# A nanobody against ribonuclease HII

The target is bacterial ribonuclease HII.

Target sequence: MVKKYIIVGVDEAGRGPLAGPVVAAAVIIKEDLLPAYINDSKRLSRDRREKLYLIIKDKASEYGVGIVSPKEIDMINIHNANLLAMKKACESIKGDKKHIFYIDGIFPPKIEGIVKCIKHGDALIPVVSAASIIAKVTRDKIMEDIDKDYPMYNFKNNKGYPTKEHISCLEKYGPCEHHRKTFKPILQL

Starting nanobody, numbered sequentially along the chain: QVQLQESGGGLVQPGSSLRLSCAASGFTFSDYSMHWVRQAPGKGPEWVSIINRNSKFINYATSVKGRFSISRDNPSKTLYLQMNSLRPEDSAVYYCARQINSGAVSLEELMDKDYRGQGTQVTVSS

Here is the predicted structure of the unmutated complex.
Amino acid sequence: MVKKYIIVGVDEAGRGPLAGPVVAAAVIIKEDLLPAYINDSKRLSRDRREKLYLIIKDKASEYGVGIVSPKEIDMINIHNANLLAMKKACESIKGDKKHIFYIDGIFPPKIEGIVKCIKHGDALIPVVSAASIIAKVTRDKIMEDIDKDYPMYNFKNNKGYPTKEHISCLEKYGPCEHHRKTFKPILQL
Amino acid sequence: QVQLQESGGGLVQPGSSLRLSCAASGFTFSDYSMHWVRQAPGKGPEWVSIINRNSKFINYATSVKGRFSISRDNPSKTLYLQMNSLRPEDSAVYYCARQINSGAVSLEELMDKDYRGQGTQVTVSS
């Protein structure tokens, strides 16, 4: 019999922020269940992204999420933390099926199965775009929850990215437990 | 209706201690970060301290660090400021204030009546 491979899309969110985790997602979903505009995922409004998130969660055959904390990022650096998040997400995909993992980017995580890194895969491959949406919305919800305990940094809006306001808050209040202490703006405080 | 009521002020000598209390009602106290601010006569307001809702984040103005201690008791809906080694320059009306919005909160916002109580007078006479 011809071997039947299940395509898994993989992407991450949160490499650039000064605070919060890096989050990766691995998604199995039939392409015809995805709207055509998913390939423009970086240009989606918040409302459209939230709606796609719900559609993907409902329609996906399977999906997984990997989360790596700011403390772990500080211990192993952002590059290895991103690969670890992807590994966690991919390994949460169950079963004895043969998988082909389409990874957004150029560096593969160390996982079992066939791994194909696709530069700009979130723009080219619908299932990778779906993974990017799951990763992004999952991370945004985590940052909104952190904002409830630490409202002084405005994580609800900046998602931990180094806006002028976020940098000003770091100068005024110092970093909190969710900040990546090894990232240059924070390390130089 | 949101209410914050400060108490515990008074007239004391330099080097004395005072403990201020702030009783909260009309909102879910445990959901909000809280501040102390103070204003001396003829001076602009001065930020004193912040505590987040679970007390895991606390910070102070440089002028009071090491002498003042902020705390909260969420079950009793009360914010505290322990003031030790008081100096004449600590003389002010002290207000507790609720941080309503995310982000950097200006002193103008914290001094807004919707954010703060009526204050308690602390006078440290030399």

Every structure here is computed, and every binding outcome is inferred from those structures rather than measured.

## The loops around target P151, M152 and Y173

Is the nanobody improved by S33W in CDR1 together with I50S in CDR2? It appears not; predicted binding worsens greatly. At the start, binder S33 rests against target P151, and binder I50 against target M152 and Y173. The new design cannot be placed reliably on the target. Tryptophan may crowd the proline, or serine may give up useful nonpolar contact, but the pair cannot tell us which.

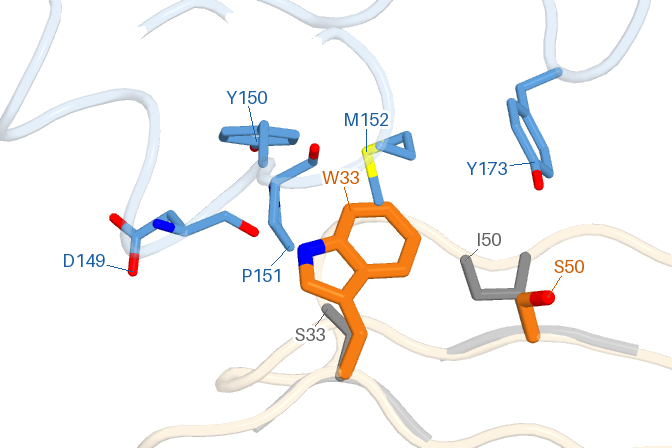
S33W and I50S laid onto the earlier pose near target P151, M152 and Y173, with old side chains gray, new ones orange and target residues blue. Each close-up shows one of several predicted models, with close polar atoms joined by dashes; some don't hold up in repeat predictions, and the text doesn't count them.

What does A104L, in CDR3, do to binding strength? It is predicted to increase it. Binder A104 makes a hydrogen bond from its backbone to target E165. Leucine keeps that bond and also reaches target C169 and Y173, probably burying nonpolar surface that a methyl group is too short to cover. This design becomes the current lead.

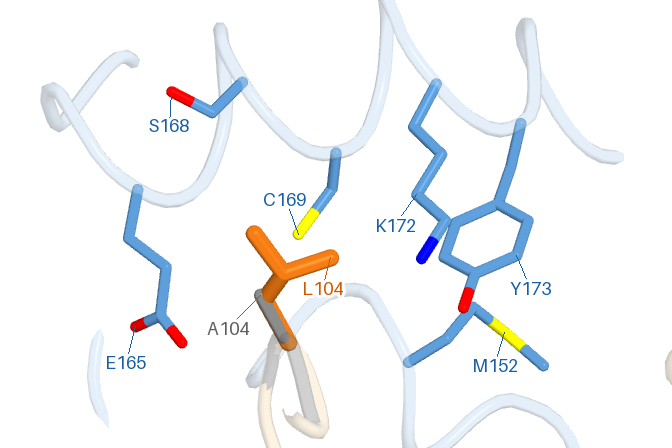
A104L beside target E165, C169 and Y173.

Would F57H, in CDR2, make a stronger or a weaker candidate? Far weaker, the prediction suggests. Binder F57 lies against target Y150, M152 and Y173, whereas the histidine design has no dependable bound arrangement. Histidine keeps a ring but is smaller and more polar, which likely suits this patch of tyrosines and methionine poorly.

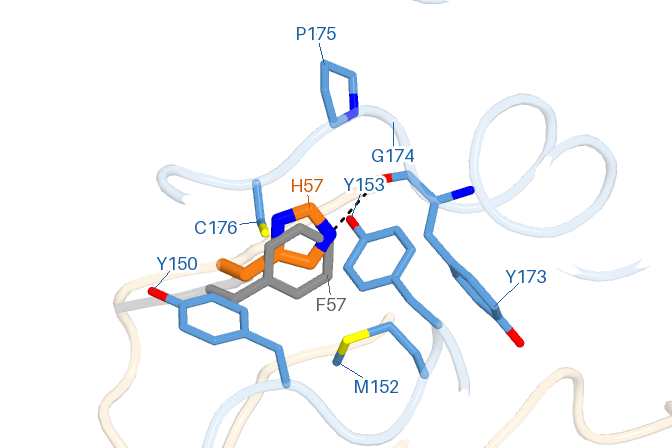
F57H beside target Y150, M152 and Y173.

Is the current lead improved by R53K in CDR2 with L104P in CDR3? Apparently not; modelled binding falls sharply. Binder R53 lies along target K148 and D149 and forms a salt bridge with the latter. Lysine keeps the charge but changes its reach and geometry. Proline has no backbone NH, so it may cost binder position 104 its hydrogen bond to target E165 as well as leucine's packing. With no trustworthy complex to inspect, either substitution could be responsible.

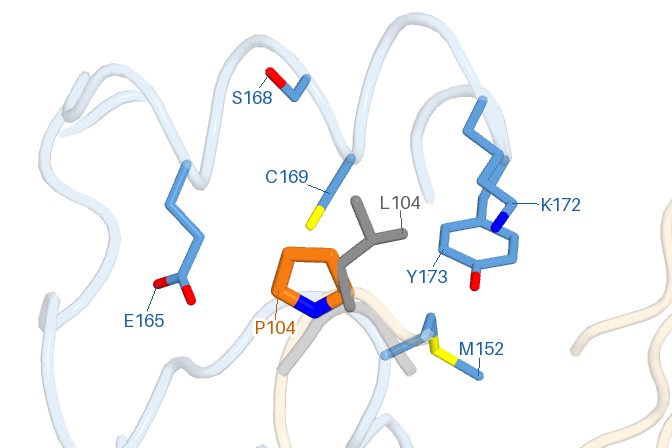
L104P beside target E165, C169 and Y173.

How do N52H and N59M, both in CDR2, affect binding strength? It is expected to drop steeply. Binder N52 hydrogen-bonds to the backbone of target D149, while binder N59 bonds to the backbone of target Y173 and leans on that residue. The new design finds no convincing fit. Bonds to a backbone demand precise geometry, which histidine may miss, and methionine lacks the amide altogether.

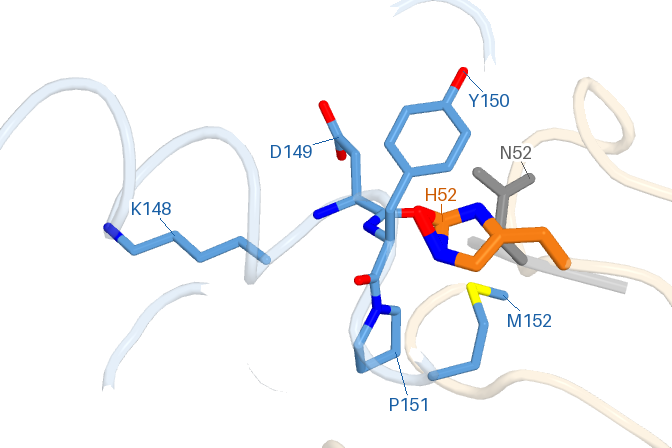
N52H beside target D149, Y150 and P151.

Would S102K with L104A, both in CDR3, give a stronger or a weaker binder? Weaker, by prediction. Binder S102 hydrogen-bonds to target D147 and touches target N154; lysine instead lies against D147 and forms a salt bridge. Alanine keeps the backbone bond to target E165 but loses target C169 and Y173. Binder H35, R53 and V105 also gain contacts, yet the gains apparently fail to make up for leucine's packing. The lysine's own effect remains unclear.

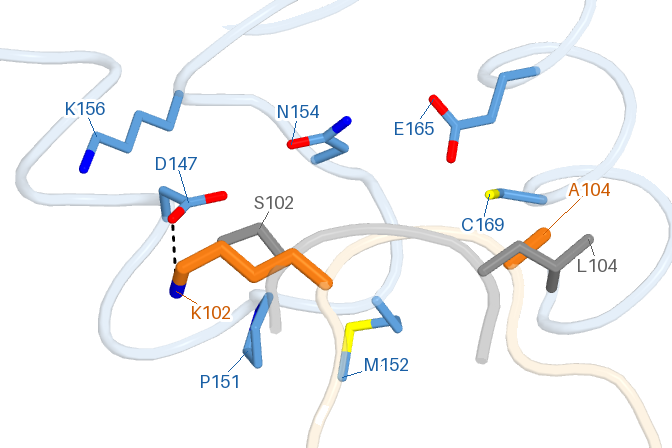
L104A and S102K near target D147, N154, E165 and C169.

Is the binder improved by S33V in CDR1? It appears so; predicted binding strengthens. Where serine touches target P151, valine covers both P151 and M152, and binder R53 gains a hydrogen bond to the backbone of target K148. A compact hydrophobic side chain plausibly matches the proline and methionine without crowding them. S33V joins A104L in the current lead.

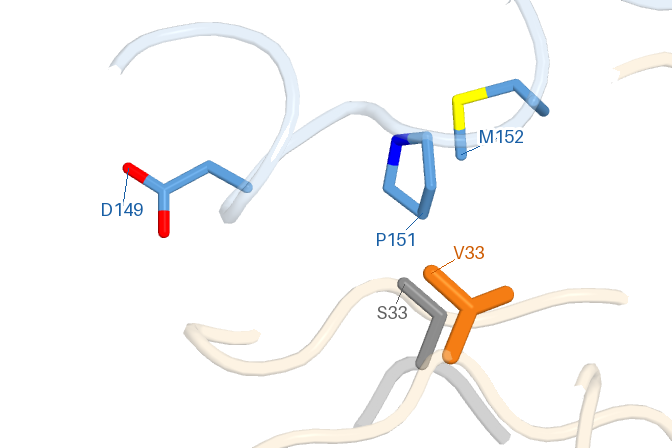
S33V beside target D149, P151 and M152.

What is the impact of F57L in CDR2 with Q99M in CDR3? Predicted binding strength is essentially unaffected. Binder L57 keeps target Y150 and M152, exchanging Y173 for Y153 and C176. Binder M99 settles against target P151 and M152, which glutamine only grazes. Binder H35, N59 and L104 add packing, but S102 loses its hydrogen bond to target D147. Gains and losses may cancel, and neither substitution is kept from this design.

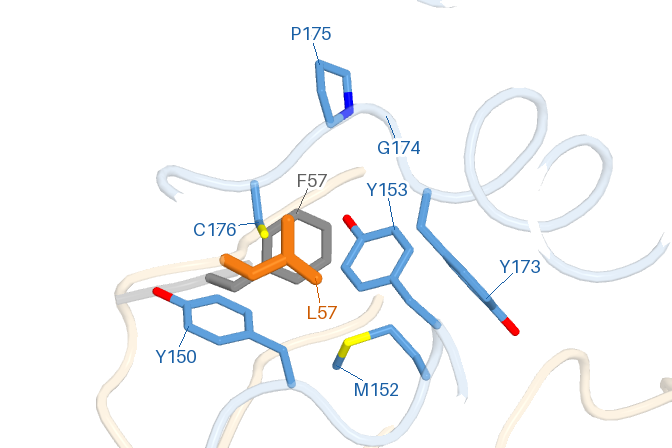
F57L among target Y150, M152, Y153, Y173 and C176.

## CDR3 between target D147 and E165

Would S102K with L104G make a stronger or a weaker candidate? Much weaker, the computation suggests. In the current lead, binder S102 bonds to target D147 and touches N154, while binder L104 bonds to target E165 and covers C169 and Y173. No reliable complex emerges for the pair. Glycine removes the packing side chain and loosens the backbone, which may leave the loop less able to accommodate a long lysine.

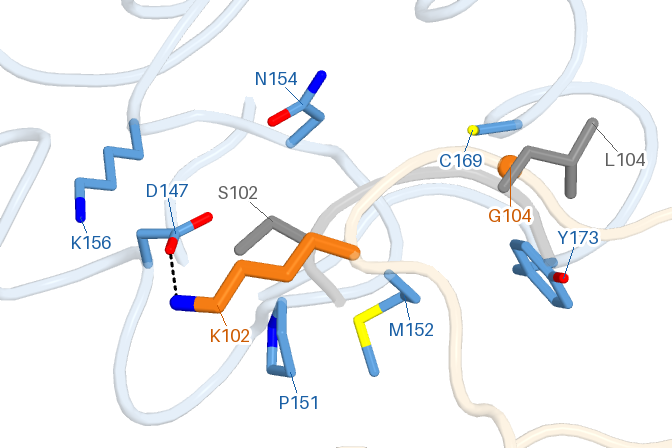
S102K and L104G near target D147, N154, C169 and Y173.

Is the nanobody improved by G103S? It appears not; predicted binding is far worse. Binder G103 forms a hydrogen bond with target P151, backbone to backbone, and the serine design has no well-defined position on the target. Such a close approach may leave no room for a side chain, or the loop may need backbone angles that glycine adopts most easily.

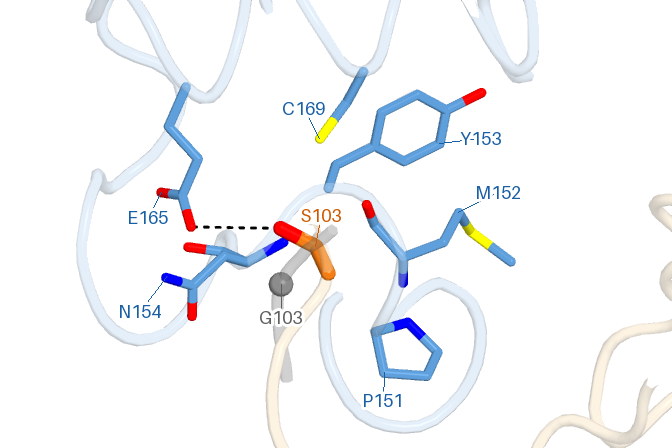
G103S beside target P151, M152 and N154.

What does G103Y do to binding strength? It decreases it greatly in the prediction. Again no credible complex replaces the one in which glycine bonds to target P151. Since a small polar residue and a large aromatic one both fare badly, the likely trouble is having a side chain here at all.

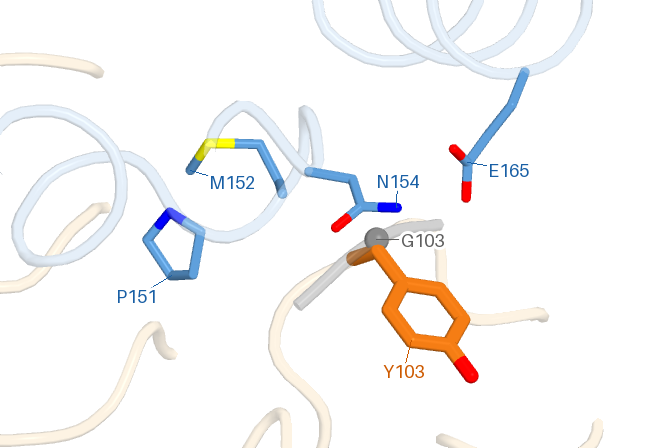
G103Y beside target P151, M152, N154 and E165.

## CDR2 and CDR3 along the target's tyrosines

Would F57L in CDR2 with N101R in CDR3 be a stronger or a weaker candidate? Stronger, the prediction suggests. Leucine retains target Y150 and M152 and trades Y173 for Y153. Binder N101 has no consistent contact, and arginine only brushes target E165, though their opposite charges may help. Elsewhere, binder K56 gains a salt bridge to target E177, and binder N52 and S102 meet target Y150 and K156, respectively.

F57L brings no net gain when paired with Q99M, but neither it nor N101R is tested alone, so the credit stays with the pair. Both enter the current lead.

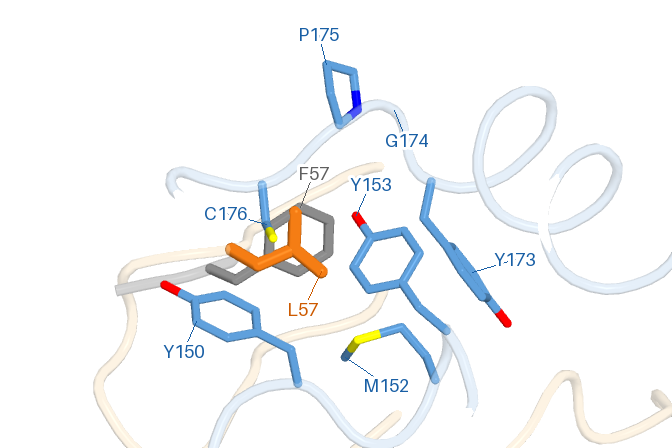
F57L beside target Y150, M152, Y153 and Y173.

Is this lead improved by L104G in CDR3? It appears not; computed binding worsens. Binder L104 now nestles against target E165, S168, C169 and Y173. Glycine preserves only the backbone hydrogen bond to E165, and binder S102 also loses touch with target K156. Because the bond survives, the decline probably reflects lost packing, perhaps with added loop flexibility.

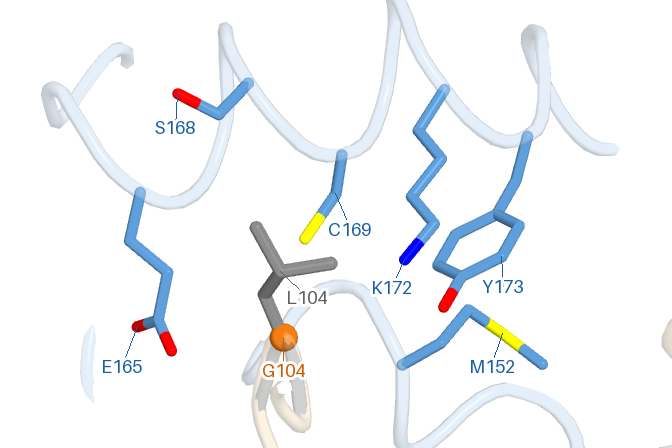
L104G beside target E165, S168, C169 and Y173.

How does L104A affect binding strength? It is predicted to decrease it. Alanine keeps the backbone bond to target E165 and still touches that residue, but leaves target S168, C169 and Y173 uncovered. Alanine lacks glycine's unusual flexibility, so this result strengthens the inference that leucine's reach is what matters.

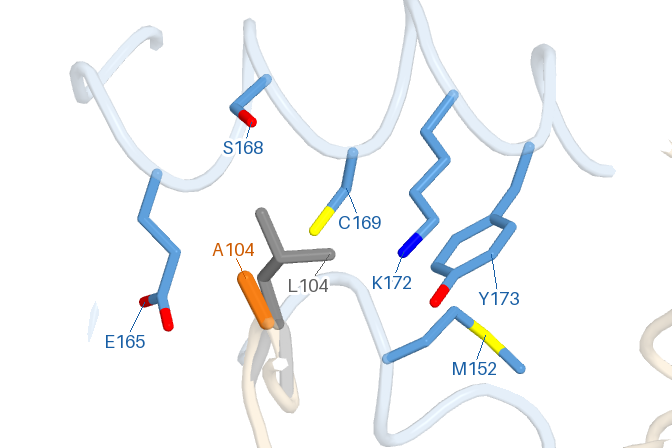
L104A beside target E165, S168, C169 and Y173.

Would S102N with D112S, both in CDR3, bind more strongly or more weakly? More strongly, by prediction. Binder N102 keeps serine's hydrogen bond to target D147 and its contact with P151, but gives up N154 and K156. Binder L104 stops packing against target E165, and binder position 112 has no lasting contact before or after.

The contacts do not explain this gain. The amide might bond with better geometry, or removing a negative charge might help near a site with several acidic residues. Both substitutions are carried into the current lead.

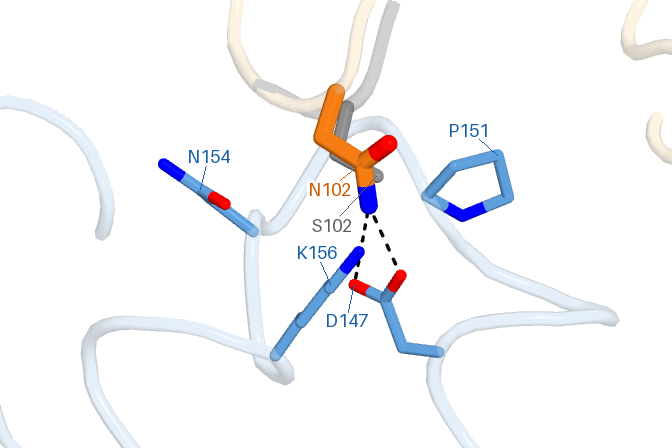
S102N beside target D147, P151, N154 and K156.

Is the binder improved by L57Y in CDR2 with L104G in CDR3? Seemingly not; predicted binding deteriorates severely. Binder L57 sits against target Y150, M152 and Y153. Binder L104 covers target S168, C169 and Y173, while its backbone bonds to target M152 and E165. The new design yields no dependable placement. L104G alone is harmful in the previous lead, and tyrosine's bulk and hydroxyl may add to the cost, though its share is not isolated.

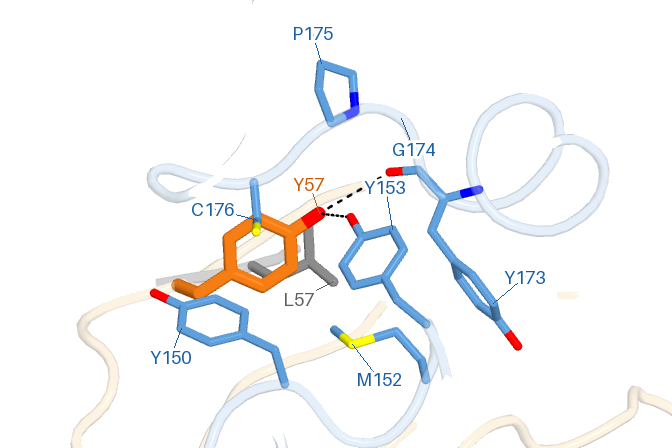
L57Y beside target Y150, M152, Y153 and Y173.

What is the impact of L57V in CDR2 with Q99K in CDR3? Binding strength is expected to fall a long way. Valine may be too short to span target Y150, M152 and Y153 as leucine does. Binder Q99 only skims target P151 and M152, and lysine could put an unpaired charge beside these nonpolar residues. Without a reliable complex, both explanations remain conjecture, and the current lead stands.

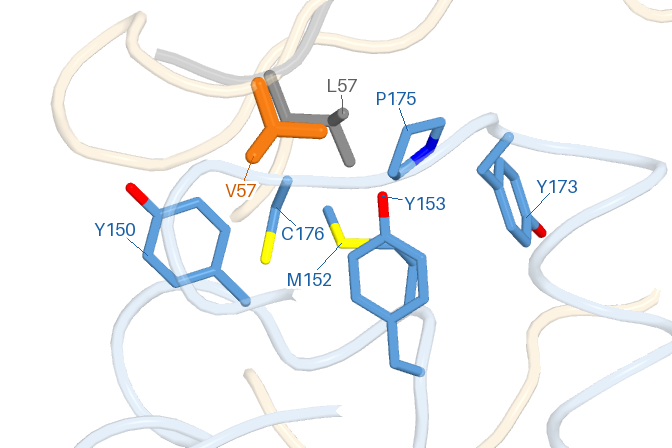
L57V beside target Y150, M152 and Y153.

## The interface as a whole

The best design carries S33V, F57L, N101R, S102N, A104L and D112S. It is predicted to bind far better than the starting nanobody, and its interface is modelled with confidence.

Final sequence: QVQLQESGGGLVQPGSSLRLSCAASGFTFSDYVMHWVRQAPGKGPEWVSIINRNSKLINYATSVKGRFSISRDNPSKTLYLQMNSLRPEDSAVYYCARQIRNGLVSLEELMSKDYRGQGTQVTVSS

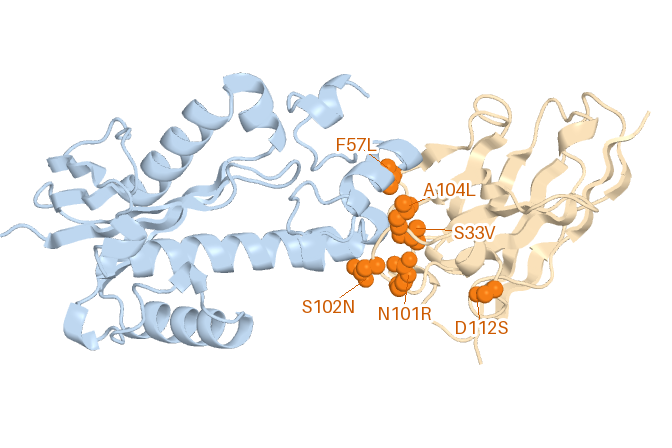
The whole final complex, with the target pale blue, the binder pale orange and side chains that differ from the start as orange spheres.

So what does this target want from a binder? The predictions favor nonpolar side chains of suitable size over target Y150 to Y153, C169 and Y173. The clearest cases, each tested alone, are valine at binder position 33 and leucine at 104. Binder position 57 accommodates leucine or phenylalanine, while binder I50 and framework W47 rest against target Y173.

Around that packing, the favored designs keep a set of polar contacts. Binder N52 and N59 bond to the target backbone, binder R53 pairs with target D149, and a small polar residue at binder position 102 bonds to target D147. Glycine at 103 brings the binder's backbone up to target P151. F57L with N101R, and S102N with D112S, are supported only as pairs.

The predictions argue against histidine at binder position 57, a side chain at 103, and shortening L104 to alanine or glycine. S33W, I50S, N52H, R53K, L57Y, L57V, N59M, Q99K, S102K and L104P also call for caution, although each fares poorly only in combination and is never tested alone. Extra contacts do not by themselves improve predicted binding, which seems to benefit most reliably from covering the nonpolar patch while preserving the hydrogen bonds around it.